Mutating a minibinder against a PD(D/E)XK endonuclease domain

The target is a PD(D/E)XK endonuclease domain-containing protein from the FCB group of bacteria.

Target sequence: MGNNNKQLGRVGELMVCFELEKLGYNTSLVDAEGYDIVVNVLNKPLRLQVKSSSTTDKKSAKGGKPRYNFSTSVGRVKRKLTKEDTDIVALASIRQQRILFKNVSEITGPTTKISEAHFYEPNITKDSFERCLSCLD

Starting binder sequence: MSEEDEEIEREIAELEEEFEELVEELERNGDDEEDIRLDRRAYEQIMQMVEQMIQEGITDRSAIRSAVRLYVMMVLALQKFDRNQ

Structure prediction before any mutation:
């Protein structure tokens, strides 16, 4: 359990850093409570928390579309992420190698379910990050 | 083939040599009990990515090197994760 989840988290953190640096942003992996990455945008440091998933739930009895289940929480009590923790949450599909970025204000609970279909959109990583930048408080 | 294309190809070949040394360093410093190495397809993807970055205007060599380093680290970490499934 712990070694496999730790490895998956590491892959996701590296994937987010890689994808953002491929787009020309500078990133730093950090060991902070509440976030994993600092990305500098126009000399403003933004905090990112990465949540990774490699599998979807496929057992819908009604034929529903598969969804990733992301733990959008922090700490041992798994409370919901807030602006005190991070600015942006990166929901990384390891299997599809794509990232859905969300402002932390869009996180409504300690779990966030995202349809697999979102991660088939080829530009979701770039487009969702740019949307977060345009909506910063 | 135009002179601009030849210059781009020469730049890419020079970067490829530099990245082969970087990849060997990262593979050597891996914390695995078994060697995990990038295959030829991964090298081709690195150079395609570098070419695309240059075409999109990201030409700073330090930025390209950072992206390549992260890609290699990500791929090696993913291979380790897949091996342990």
């Amino acid at each position: 359990m712990g070694n496999n989840n730790k490895q998956l988290g590491r892959v996701g953190e590296l994937m987010v850093c890689f994808e953002l640096e491929k787009l020309g942003y500078n990133t730093s992996l950090v060991d902070a409570e509440g976030y994993d990455i600092v990305v500098n945008v126009l000399n403003k440091p933004l905090r990112l928390q990465v949540k990774s998933s490699s599998t979807t739930d496929k057992k819908s009895a009604k034929g529903g579309k598969p969804r990733y289940n992301f733990s959008t929480s922090v700490g041992r009590v798994k409370r919901k992420l807030t602006k005190e923790d991070t600015d942006i949450v990166a929901l990384a599909s390891i299997r599809q190698q794509r990232i859905l970025f969300k402002n932390v204000s869009e996180i409504t609970g300690p779990t966030t379910k995202i349809s697999e279909a979102h991660f088939y959109e080829p530009n979701i990583t770039k487009d969702s990050f740019e949307r977060c930048l345009s909506c910063l408080d | 083939m135009s002179e601009e294309d030849e210059e781009i190809e020469r730049e890419i070949a020079e970067l490829e040599e530099e990245f082969e040394e970087l990849v060997e360093e990262l593979e050597r410093n891996g914390d695995d009990e078994e060697d995990i190495r990038l295959d030829r397809r991964a090298y081709e993807q690195i150079m395609q990515m570098v070419e695309q970055m240059i075409q999109e205007g990201i030409t700073d060599r330090s930025a390209i090197r950072s992206a390549v380093r992260l890609y290699v680290m990500m791929v090696l970490a993913l291979q380790k994760f897949d091996r342990n499934q």

All structures and binding effects described here are computed predictions, not laboratory measurements.

1. The mutations M53N, A67Y and M73V make a much poorer predicted binder than the starting design, which remains the template. In the template, M53 rests against target K22, M73 lies on target L14, and A67 only grazes target F18, E21 and K22. The variant cannot be placed reliably on the target. Shortening both methionines may remove useful packing, and tyrosine may crowd position 67, but these effects cannot be separated.

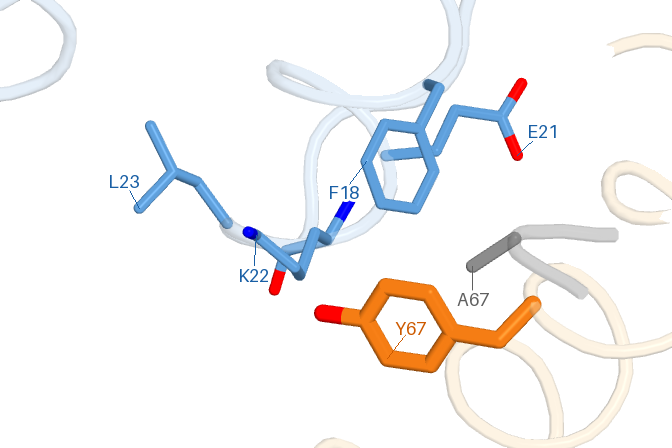
A67Y near target F18, E21, K22 and L23, with the variant laid onto the template's pose, the old side chain gray, the new one orange and target residues blue. Here and below, any dashes link polar atoms that lie close in one sampled model; the discussion ignores those that don't recur across predictions.

2. With Y71R, predicted affinity is about the same, and the template is retained. Like tyrosine, arginine at this helix 3 position lies against target F18, and it adds a hydrogen bond to target Q97. Elsewhere, binder M49 and M53 lose their packing on target K22, and binder M74 loses target F18. The gain and the losses plausibly cancel.

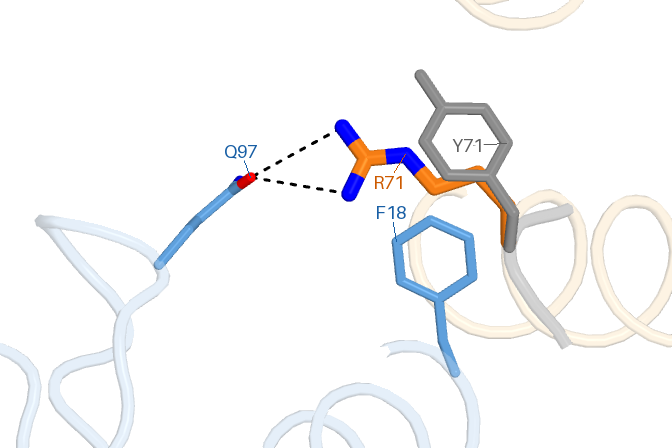
Y71R with target F18 and Q97.

3. Combining A67G, L70V and A77G is predicted to weaken binding greatly, and the variant is discarded. Template L70 covers target C17, F18 and E21, while the two alanines make only glancing contact, A77 with target V11 and L14. The variant has no dependable bound structure. Glycine and valine favor helices less than the residues they replace, so helix 3, which supplies most of the interface, may be destabilized.

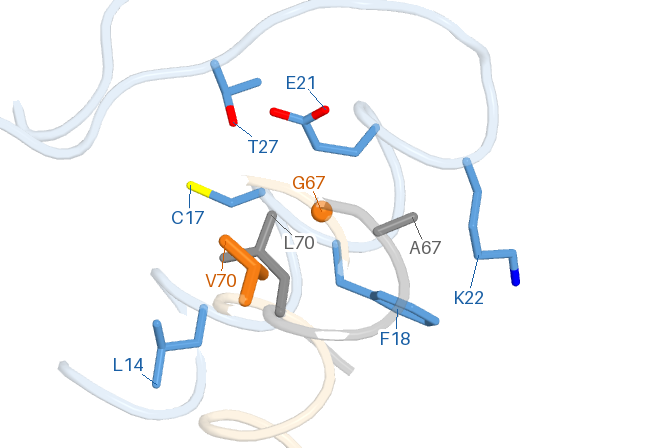
L70V and A67G near target C17, F18, E21 and K22.

4. For M53N, Y71N and A77L, predicted affinity is far lower, so the template stands. No binding mode emerges with confidence. The asparagines are shorter and more polar than M53 and Y71, and probably replace their packing on target K22 and F18 poorly. Leucine also adds bulk where A77 skims target V11 and L14. Any of these changes could be responsible.

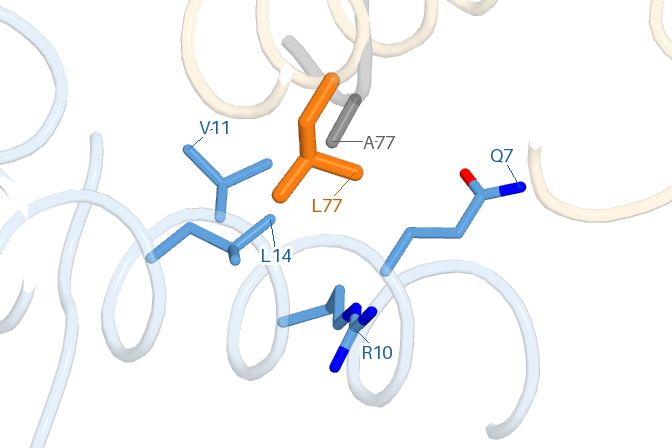
A77L near target Q7, R10, V11 and L14, with the variant laid onto the template's pose.

5. A67E alone gives a much poorer predicted binder and is not kept. Although A67 scarcely meets target F18, E21 and K22, this one mutation leaves the model unable to settle on a complex. A likely explanation is that glutamate brings both bulk and negative charge into a confined space near target E21. A residue with little contact is not necessarily free to change.

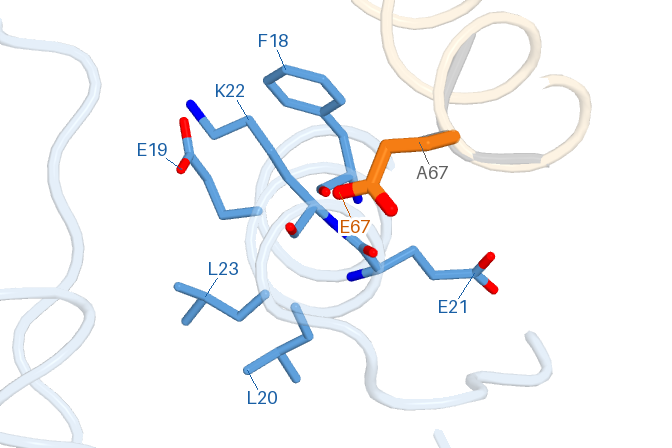
A67E near target F18, E21 and K22, with the variant laid onto the template's pose.

6. Together, S66D, M74L and L78F are predicted to weaken binding sharply, leaving the template unchanged. Template S66 hydrogen-bonds to target E21, M74 spans target L14, M15 and F18, and L78 sits on target V11. The variant's placement is too uncertain to assign new contacts. Aspartate would be expected to repel target E21, though the two hydrophobic replacements may also fit poorly.

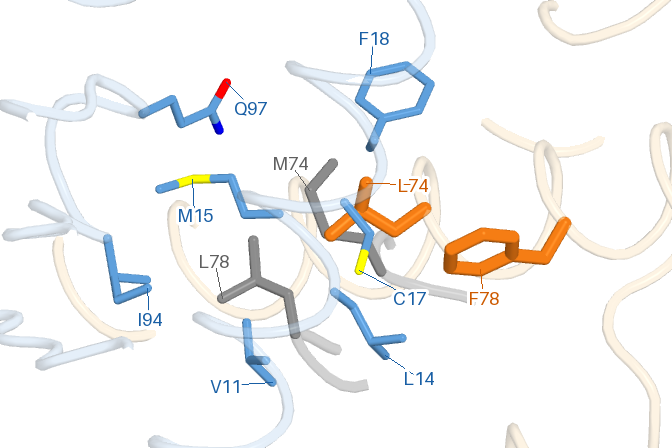
M74L and L78F near target V11, L14, M15, F18 and I94.

7. The variant carrying S66R, L70A and M74F is a better predicted binder and becomes the template. Where serine offered a hydrogen bond, R66 lies along target E21, forms a salt bridge with it and hydrogen-bonds to target N26. A70 gives up leucine's contact with target C17 but keeps F18 and E21. F74 retains methionine's partners, target L14, M15 and F18, and extends to V11 and Q97. Binder F81 also exchanges contact with target N4 for V11. Complementary charge and a broad ring on a hydrophobic patch are both plausible benefits, and alanine may make room for its larger neighbors. No single mutation can be given the credit.

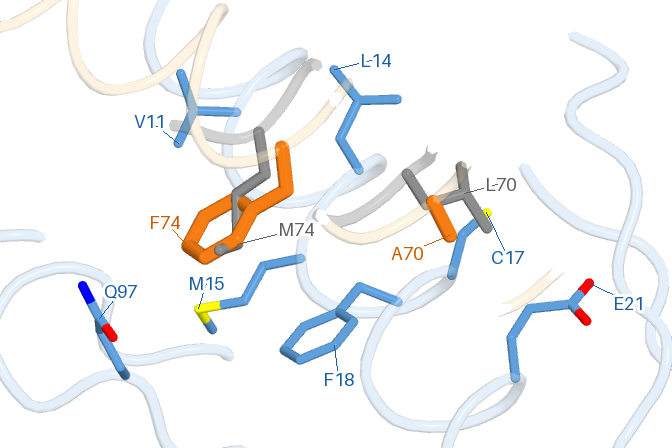
M74F and L70A with target V11, L14, M15, F18, E21 and Q97.

8. Introducing M53I, F74L and K80P makes predicted affinity much lower, and none is carried forward. The variant lacks a reliable docked arrangement. Leucine probably cannot cover the patch that F74 fills around target L14, M15 and F18, and isoleucine may not reach target K22 as M53 does. K80 hardly contacts target Q7, but proline lacks a backbone amide hydrogen and could disrupt helix 3 regardless.

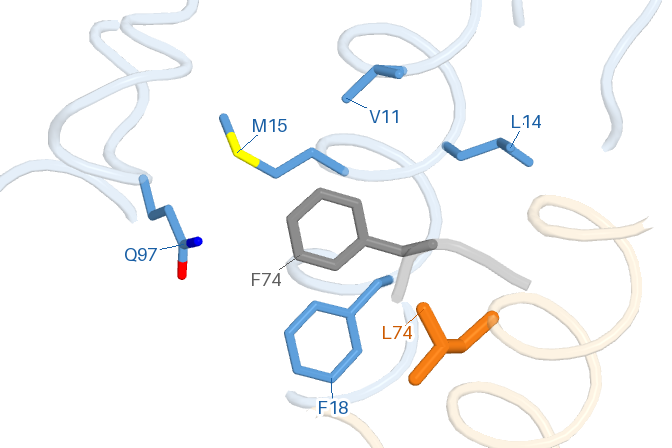
F74L near target V11, L14, M15, F18 and Q97, with the variant laid onto the template's pose.

9. Y71F leaves predicted binding essentially unchanged, so the template keeps tyrosine. Either ring rests on target F18, which suggests that the hydroxyl contributes little. Taken with Y71R, this points to a position that accepts different large side chains able to reach that residue.

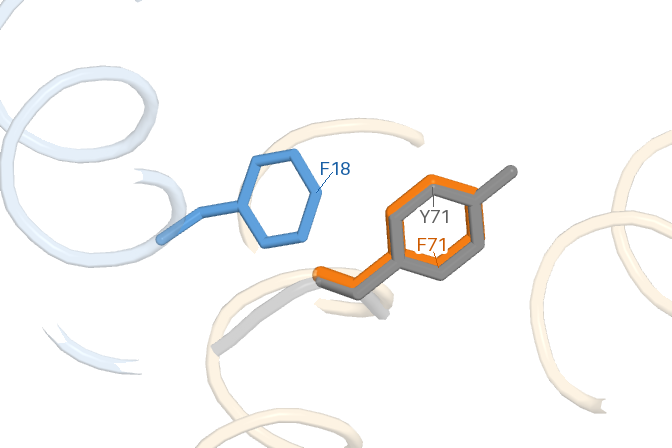
Y71F beside target F18.

10. A70G, L78F and K80E together yield a poorer predicted binder, which is set aside. G70 only brushes target F18 and E21, where alanine was packed. F78 keeps target V11 and adds I94, while E80, like lysine, has little contact with target Q7. Elsewhere, binder R66 loses its packing and salt bridge with target E21, and binder F74 loses target F18. These losses at the center of the site appear to outweigh the added contact at its edge.

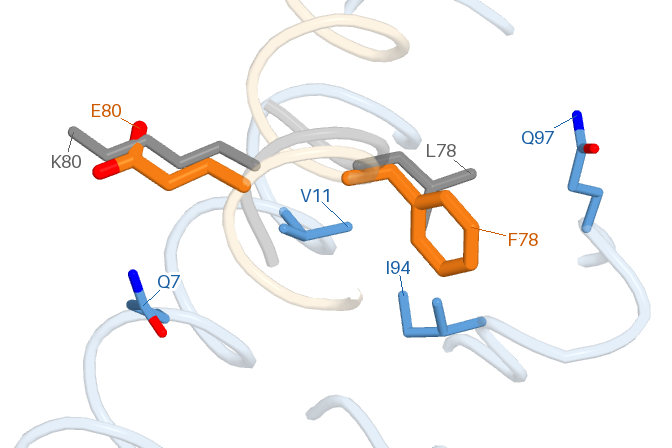
L78F and K80E with target Q7, V11, I94 and Q97.

11. The set Y71L, L78S and Q85L is predicted to weaken binding and is not adopted. L71 still meets target F18, but the small, polar S78 nearly loses leucine's contact with target V11. At the binder's C terminus, L85 has no side-chain amide to maintain glutamine's hydrogen bond to target N4. Binder F81 regains contact with target N4, which apparently does not compensate.

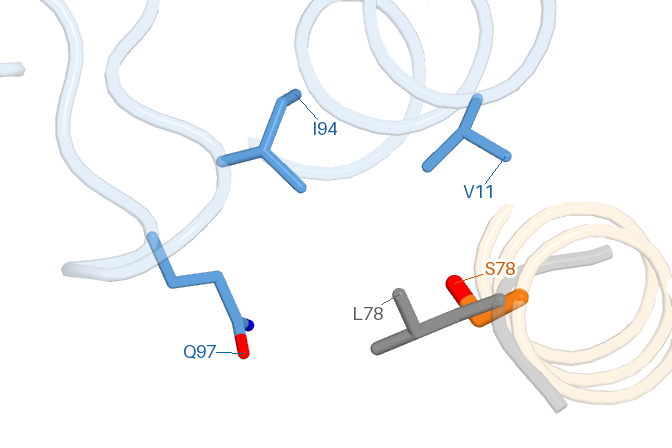
L78S near target V11, I94 and Q97.

12. With A70V, F74K and Q85E, predicted affinity is far lower, and the template stays. V70 keeps target F18 and trades E21 for C17. K74 still lies on target L14 and M15 and hydrogen-bonds to Q97, but it gives up the ring's packing on V11, F18 and Q97. E85 loses the hydrogen bond to target N4, and binder F81 no longer packs on target V11. Placing a charge on the hydrophobic patch is a probable cost, though it is not tested alone.

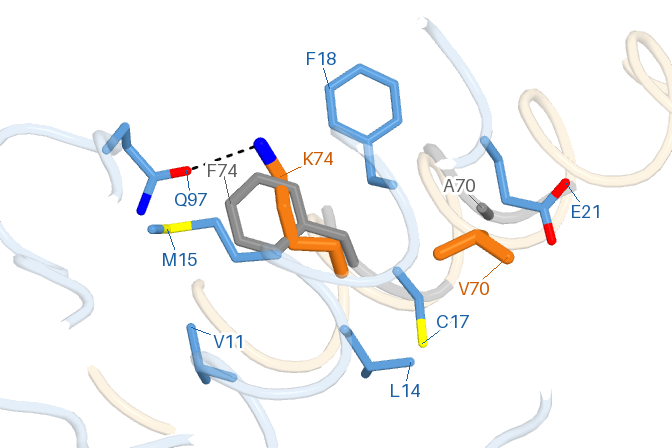
F74K and A70V with target V11, L14, M15, C17, F18, E21 and Q97.

13. I36L has no appreciable effect on predicted binding and is not retained. Neither side chain makes lasting contact with the target from this binder loop, consistent with a neutral exchange of similar residues.

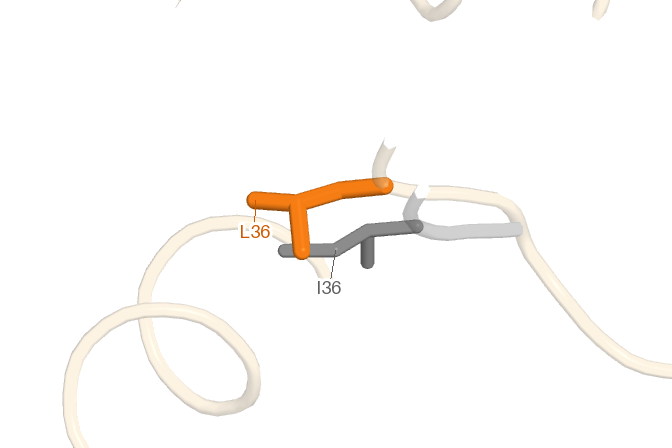
I36L, with no target residue close enough to be drawn.

14. The mutations A70E, L78I and F81Y produce a much poorer predicted binder, and the template is kept. The model finds no trustworthy orientation for the variant. Glutamate replaces an alanine that sits against target F18 and E21, so charge repulsion is plausible. Isoleucine could also disturb the packing of L78 on target V11, and tyrosine adds a hydroxyl where F81 meets target Q7, L8 and V11.

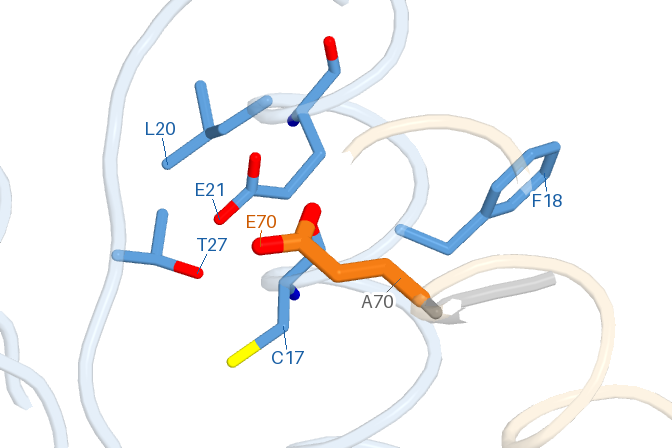
A70E near target C17, F18 and E21, with the variant laid onto the template's pose.

15. M49V is predicted to strengthen binding, and this variant becomes the template. Valine in helix 2 touches the same target residues as methionine, F18 and K22. The new interactions arise further along that helix: binder Q52 hydrogen-bonds to target K22, and binder E56 forms a salt bridge with target K126. The shorter side chain may let helix 2 settle into a position that favors these polar pairs.

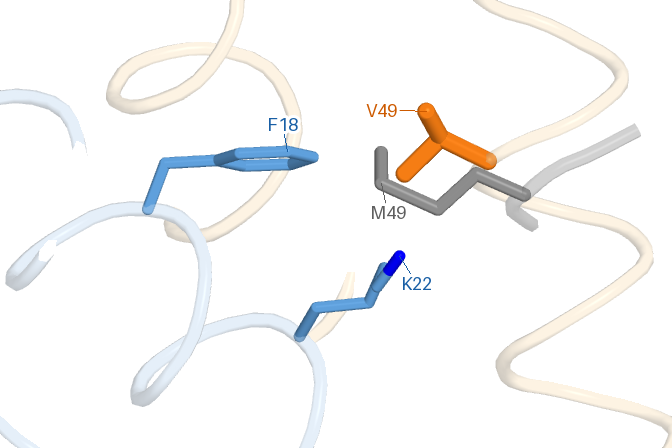
M49V with target F18 and K22.

16. Predicted affinity is about level after F81W, so phenylalanine stays. Tryptophan preserves the packing on target Q7, L8 and V11 and also reaches target N4. This end of the site seems to have room for the larger ring, but the contacts do not explain why it brings no gain.

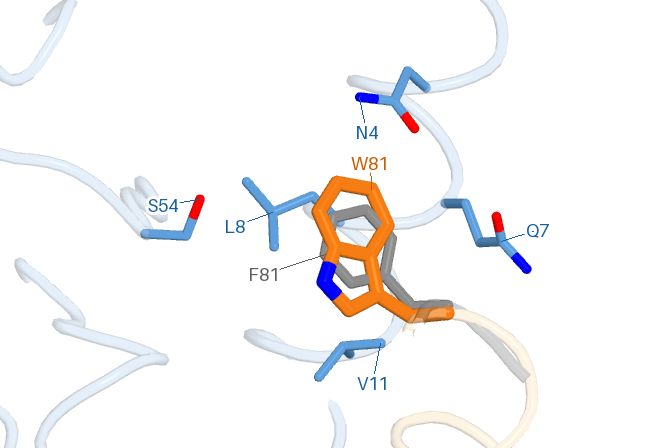
F81W with target N4, Q7, L8, V11 and S54.

17. E4T makes little difference to predicted binding, and the template is unchanged. The position lies in binder helix 1, where neither glutamate nor threonine engages the target steadily, so removing the charge probably leaves the interface undisturbed.

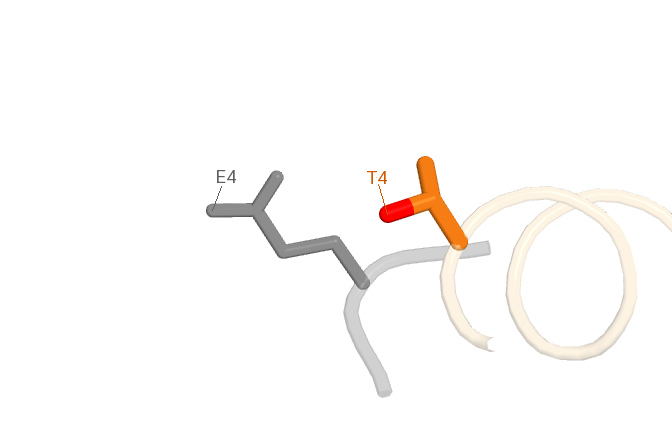
E4T, with no target residue near enough to be shown.

The best design is variant 15, which carries S66R, L70A and M74F from variant 7 together with M49V. Its predicted affinity is much higher than that of the starting design, and its interface is modelled with confidence.

Final binder sequence: MSEEDEEIEREIAELEEEFEELVEELERNGDDEEDIRLDRRAYEQIMQVVEQMIQEGITDRSAIRRAVRAYVMFVLALQKFDRNQ

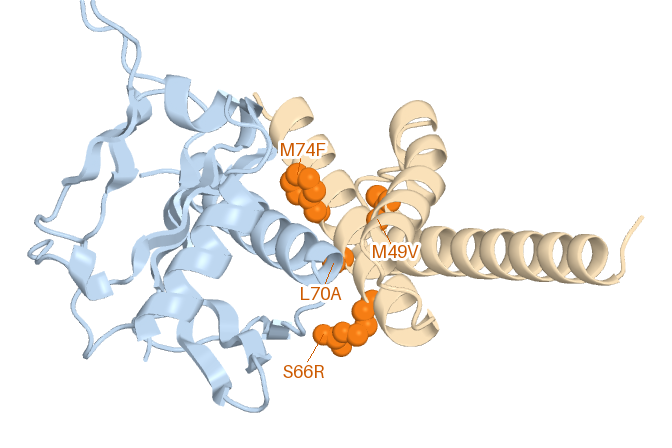
The whole final complex, with the target pale blue, the binder pale orange and the side chains that differ from the start as orange spheres.

The predictions favor a binder that lays a helix along the target's hydrophobic strip of V11, L14, M15 and F18. Phenylalanine at binder position 74 covers its center, supported by M73 on target L14, L78 on target V11, and a large side chain at 71 on target F18. Position 81 accepts phenylalanine or tryptophan against target Q7, L8 and V11, and binder Q85 adds a hydrogen bond to target N4.

Near target E21, the favored arrangement is alanine at binder positions 67 and 70 with arginine at 66, which pairs with that acid and hydrogen-bonds to target N26 and the backbone of T27. From helix 2, the compact V49 meets target F18 and K22, M53 and Q52 also engage target K22, and E56 pairs with target K126. In the adjoining loop, binder I58 rests on target L23.

The predictions argue against acidic residues facing target E21, most directly at binder position 67. They also disfavor glycine or proline in helix 3, leucine or lysine at 74, and short polar replacements at 53, 71 and 78, although this evidence comes only from variants with several mutations.